Shaping a nanobody against a TfoX C-terminal domain

A helical surface that mixes hydrophobic side chains with long charged ones asks two things of a binder: it must cover the greasy patches, and it must find partners for any polar groups it buries. That was the problem posed by this site on a TfoX C-terminal domain-containing protein. All the structures and outcomes here came from prediction, and none from the bench.

The target sequence was: MGELCKLHNIGNKLETQLNEVGIETVEQLKRIGSKQAWLDIKAIDNSACINRLCAIEGAIQGIRWHSLSNEIKSELREFYNTVK

The starting nanobody was: QVQLQESGGGLVQPGSSLRLSCAASGFYFQYAMMAWVRQAPGKGPEWVSSINGYNGETWYATSVKGRFSISRDNPSKTLYLQMNSLRPEDSAVYYCARANAKLDDTEYKYRGQGTQVTVSS

Residues are numbered sequentially along each chain, not by an antibody scheme. In the starting model, Tyr28 and Tyr31 of the binder's CDR1 loop covered the patch around the target's Leu39. CDR2 and CDR3 converged on the target's Arg31, with binder residues Trp59 and Leu103 lying against it and Asn52 and Ala101 supplying hydrogen bonds. A script made each candidate from the parent sequence, meaning the best design up to that point.

The first candidate had glutamine in place of Tyr31, tyrosine in place of Ala32 and aspartate in place of Tyr54. On the target, Tyr31 had rested against Lys35, Leu39 and Phe79, Ala32 had grazed Gln36, and Tyr54 had covered Gly33. The bottom line was far poorer predicted binding. The model could not place the nanobody reliably. Lost aromatic packing was a plausible cause, but no single change could be blamed.

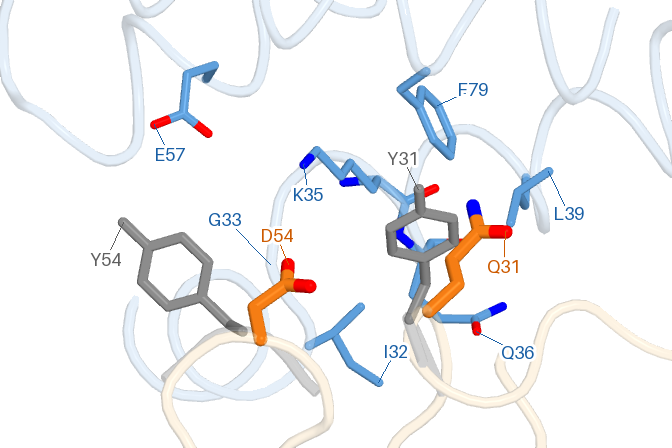
Aspartate 54 and glutamine 31 overlaid on the parent pose near target Gly33, Leu39 and Phe79, with old side chains gray, new ones orange and target residues blue. Here and below, any dashes link polar atoms that lie close in one sampled model; the text goes by what most predictions agree on, which may be fewer bonds.

Next came tryptophan in place of Asn52, which had hydrogen-bonded to the backbone of the target's Arg31. With this change, predicted affinity fell steeply. No dependable pose emerged, probably because a large indole could not fit where a short amide had met the main chain.

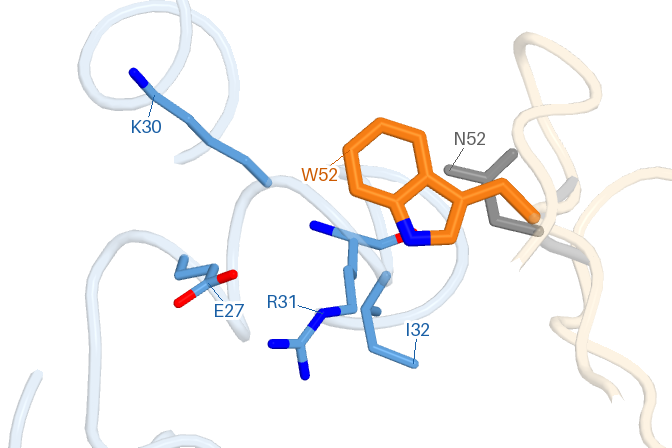
Tryptophan 52 overlaid on the parent pose beside target Lys30, Arg31 and Ile32.

Leucine went in place of Ala101, which had nestled against the target's Gln28 and Ile32 while its backbone hydrogen-bonded to Arg31. This candidate was expected to bind more weakly than the parent sequence. The leucine only brushed target Gly22 and Gln28, and the hydrogen bond disappeared, although binder Tyr31 gained contact with target Val83. The extra bulk seemed to lift the loop off the surface.

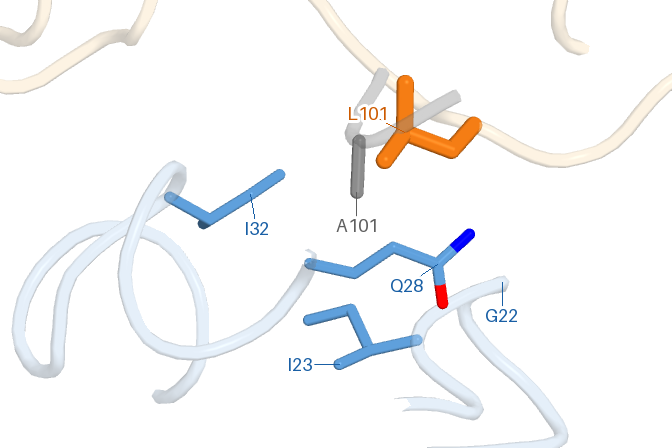
Leucine in place of Ala101, with target Gly22, Gln28 and Ile32.

Glutamine was then tried in place of Trp59, whose ring had lain against the target's Arg31. The result was poorer predicted binding. Glutamine made no lasting contact, suggesting that the arginine was better served by a broad aromatic face than by a flexible amide.

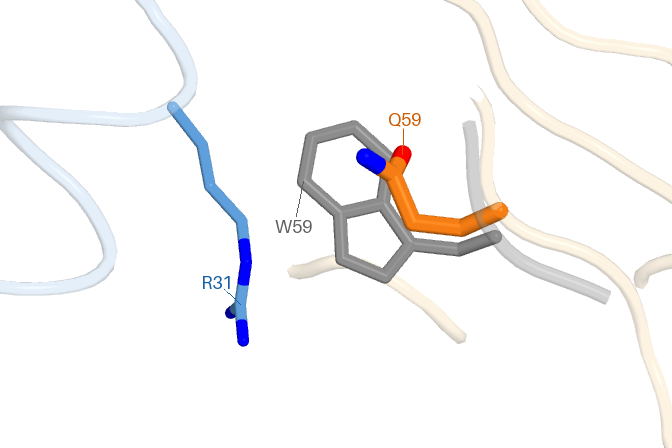
Glutamine in place of Trp59, with target Arg31.

Another candidate combined arginine in place of Tyr31, glutamine in place of Met33 and arginine in place of Ala101. The tyrosine had covered the target's Leu39 patch, the methionine had skimmed its Arg31 and Ile32, and the alanine had sat against its Gln28 and Ile32. Modelled affinity dropped sharply, and the complex had no convincing arrangement. Either arginine could have been disruptive, one on a hydrophobic patch and the other in a tight space.

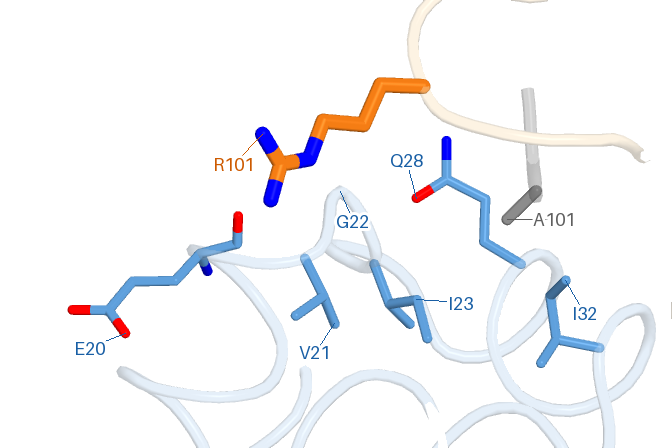
Arginine 101 overlaid on the parent pose near target Gly22, Gln28 and Ile32.

Aspartate in place of Tyr54, the ring over the target's Gly33, was then tested alone. Binding was predicted to be on par with the parent sequence, which was retained. The aspartate had no stable contact, while binder Tyr31 picked up target Val83. The ring at 54 apparently contributed little, which pointed to the CDR1 changes as the likelier trouble in the first candidate.

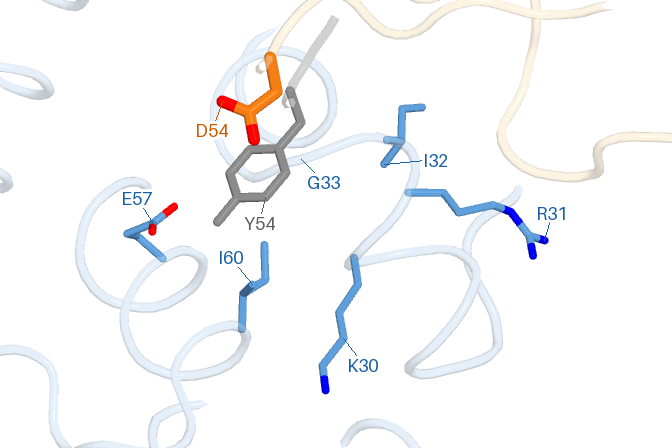
Aspartate in place of Tyr54, with target Lys30, Gly33 and Glu57.

The next candidate carried isoleucine in place of Tyr28, proline in place of Ala101 and serine in place of Leu103. On the target, Tyr28 had touched Leu39 and Val83, Ala101 had met Gln28, Arg31 and Ile32, and Leu103 had leaned on Arg31. The outcome was much poorer computed binding, with no well-defined pose. Proline may have distorted CDR3, but its effect could not be separated from those of the other changes.

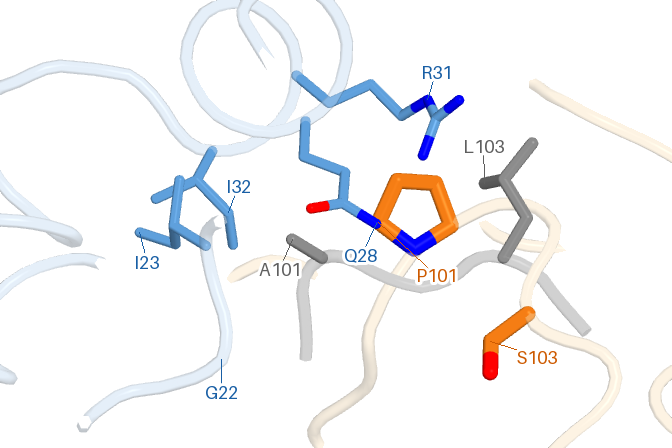
Proline 101 and serine 103 overlaid on the parent pose near target Gln28, Arg31 and Ile32.

With arginine in place of Tyr54, again the residue over the target's Gly33, predicted affinity rose. The arginine kept that contact and added a hydrogen bond to the backbone of target Lys30, while binder Met33 settled against target Arg31. These additions may have seated the nanobody more snugly. This candidate became the parent sequence.

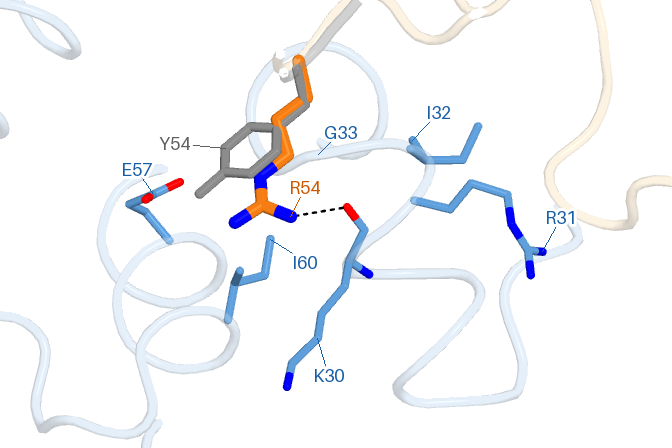
Arginine in place of Tyr54, with target Lys30, Gly33 and Glu57.

Tyrosine went in place of Lys102, which had made only glancing contact with the target's Gln28 and Arg31. The variant was expected to bind far more weakly than its parent. Yet the tyrosine lay against target Gly22 and Gln28 and hydrogen-bonded to Glu24. Elsewhere, binder Met33 left target Arg31, and binder Arg54 traded its bond to Lys30 for a salt bridge with target Glu57. Accommodating the ring may have unsettled the wider interface, though the contacts did not explain so large a loss.

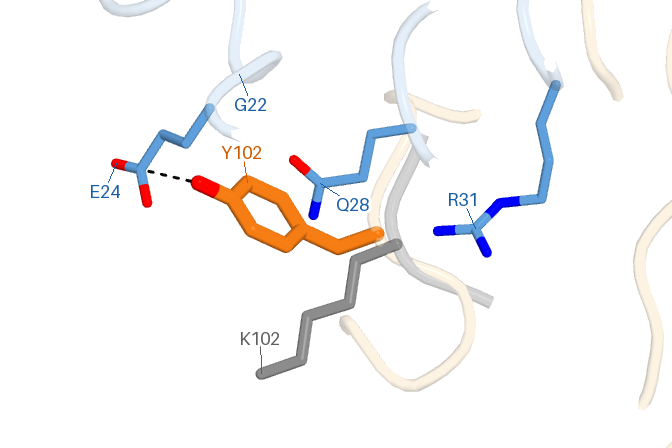
Tyrosine in place of Lys102, with target Gly22, Glu24 and Gln28.

Glutamate was tried in place of Tyr28, the partner of the target's Leu39 and Val83. The net effect was poorer modelled binding. Glutamate still reached both residues, so the likely cost was chemical: a carboxylate is expensive to strip of water beside hydrophobic side chains.

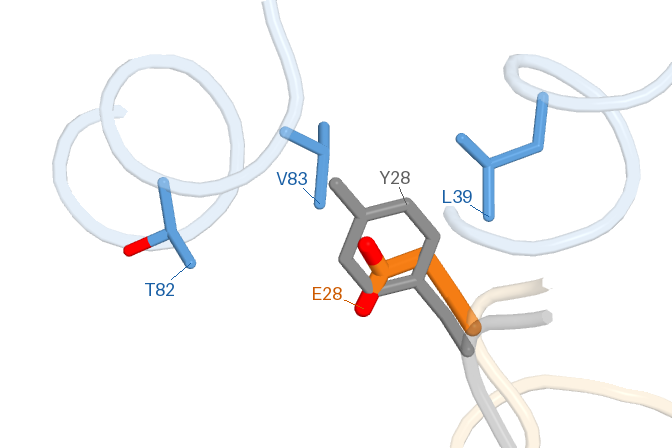
Glutamate in place of Tyr28, with target Leu39, Thr82 and Val83.

Then came asparagine in place of Gly56, glutamate in place of Asp104 and aspartate in place of Glu107, all at positions without persistent target contact. Through these changes, predicted affinity increased. The new residues did not engage the target either, so the contacts offered no explanation, and no one change could take the credit. All three were carried forward.

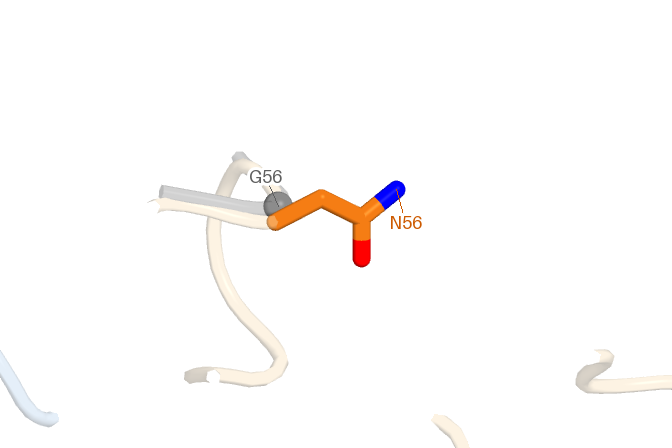
Asparagine in place of Gly56, with no target residue near enough to draw.

Glutamate in place of Asn52 altered the residue bonded to the backbone of the target's Arg31. This candidate was predicted to bind much more weakly than the parent sequence, and the model found no trustworthy pose. Glutamate is longer than asparagine and normally cannot donate a hydrogen bond. As with tryptophan, the result suggested a need for a compact, neutral polar group.

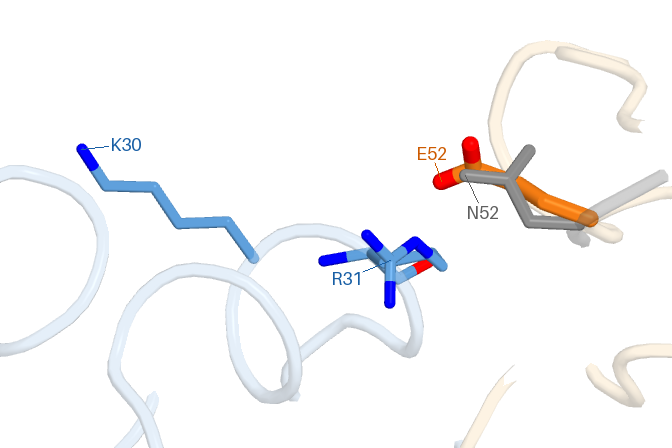
Glutamate in place of Asn52, with target Lys30 and Arg31.

A further candidate had phenylalanine in place of Met33, tyrosine in place of Arg54 and threonine in place of Leu103. The methionine and leucine had both touched the target's Arg31, and the arginine had engaged its Lys30 and Gly33. The verdict was far poorer predicted binding. The docking was too uncertain to read, though disturbing two neighbors of target Arg31 together may have contributed.

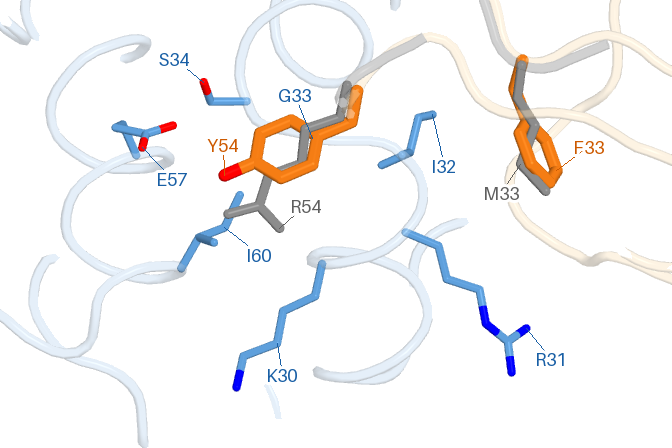
Tyrosine 54 and phenylalanine 33, with target Arg31, Ile32 and Gly33.

Histidine went in place of Ala101, the small residue tucked against the target's Gln28 and Ile32 and bonded to its Arg31. Computed affinity fell a long way. Histidine touched target Gly22, Ile23 and Ile32 and hydrogen-bonded to Asp40 and the Val21 backbone, but the bond to Arg31 was gone. Binder Arg54 also switched from target Lys30 to Glu57. As with leucine, a larger side chain apparently displaced the loop, and new contacts did not compensate.

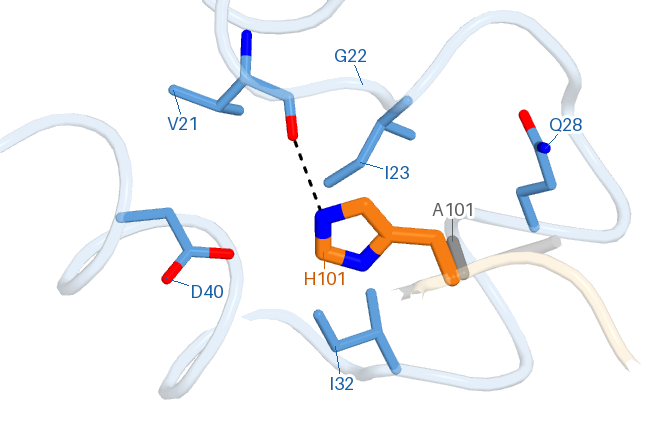
Histidine in place of Ala101, with target Val21, Ile32 and Asp40.

Phenylalanine in place of Met33 and tyrosine in place of Arg54 returned, now with valine in place of Leu103, again altering the partners of target Lys30, Arg31 and Gly33. Binding was expected to be far weaker than the parent's. On the target, phenylalanine met Ile32, tyrosine covered Gly33 and valine still reached Arg31. The bond to target Lys30 was missing, as was binder Ala101's backbone bond to Arg31, and those losses plausibly contributed.

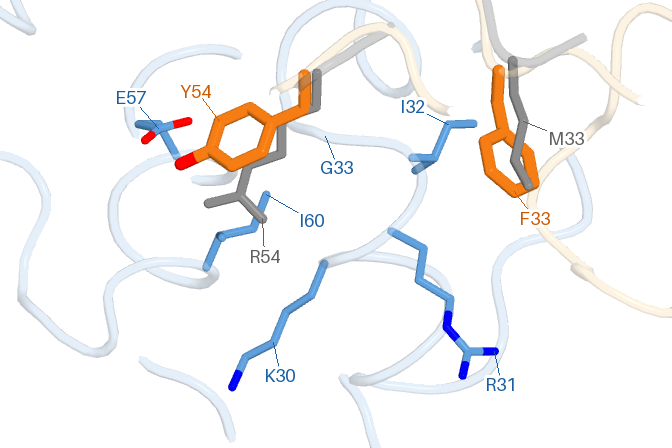
Tyrosine 54 and phenylalanine 33 beside target Lys30, Arg31, Ile32 and Gly33.

Asparagine was put in place of Arg98, which had formed a salt bridge with the target's Asp40. The upshot was improved predicted binding, and the change was kept. Asparagine made no sustained contact, while binder Arg54 exchanged its Lys30 bond for a salt bridge with target Glu57. That exchange had also appeared in weaker candidates, so the contacts alone did not account for the gain.

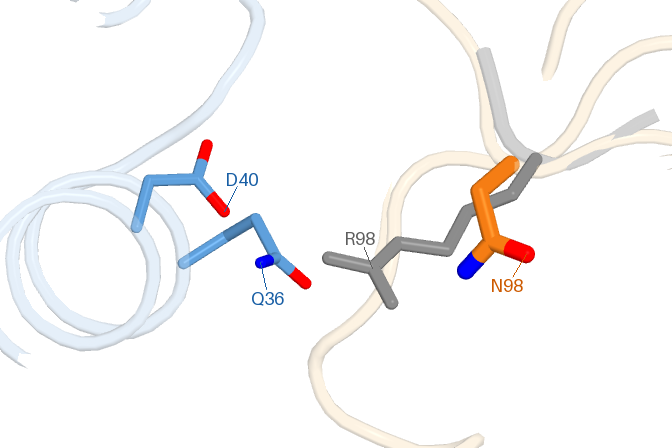
Asparagine in place of Arg98, with target Gln36 and Asp40.

With phenylalanine in place of Arg54, which now covered the target's Gly33 and paired with its Glu57, predicted affinity held about steady. The ring lay over target Ile32 and Gly33. The Glu57 pairing was lost, along with a salt bridge between binder Lys102 and target Glu24, so hydrophobic contact perhaps made up for the charged ones. The parent sequence stayed.

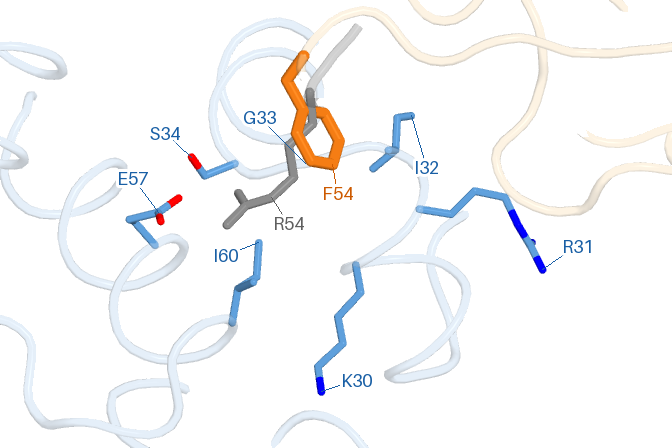
Phenylalanine in place of Arg54, with target Ile32, Gly33 and Glu57.

The best design therefore carried Arg54, Asn56, Asn98, Glu104 and Asp107. It had a confidently modelled interface and was predicted to bind far better than the starting nanobody.

Its sequence was: QVQLQESGGGLVQPGSSLRLSCAASGFYFQYAMMAWVRQAPGKGPEWVSSINGRNNETWYATSVKGRFSISRDNPSKTLYLQMNSLRPEDSAVYYCANANAKLEDTDYKYRGQGTQVTVSS

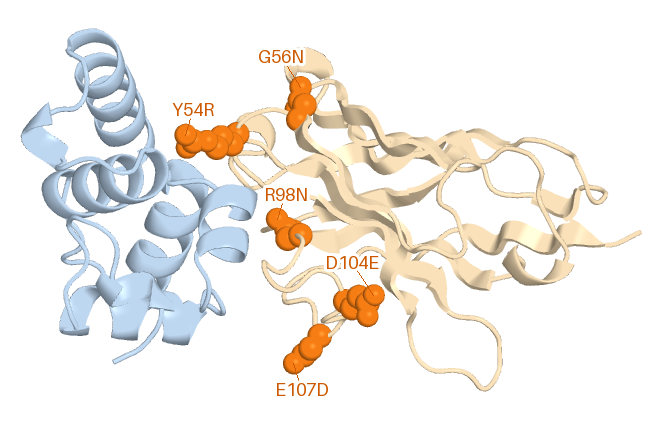
The whole final complex, with the target pale blue, the binder pale orange and side chains that differ from the start as orange spheres.

The predictions favored a binder that closely surrounded the target's Arg31. That meant a short amide at binder position 52 to meet the backbone, a broad aromatic at 59, and a small residue at 101 that let the CDR3 main chain make its hydrogen bond. The binder's Met33 and Leu103 completed the enclosure, though neither was changed alone. Over the target's Leu39, Phe79 and Val83, the models favored keeping the tyrosines at binder positions 28 and 31, with cleaner evidence for 28.

Binder position 54 was more permissive: arginine improved on tyrosine, and phenylalanine later roughly matched arginine. The salt bridge from position 98 was dispensable. The predictions argued against bulk at 52 or 101, an acid at 28 or 52, and tyrosine at 102, even where the new side chain gained contacts of its own.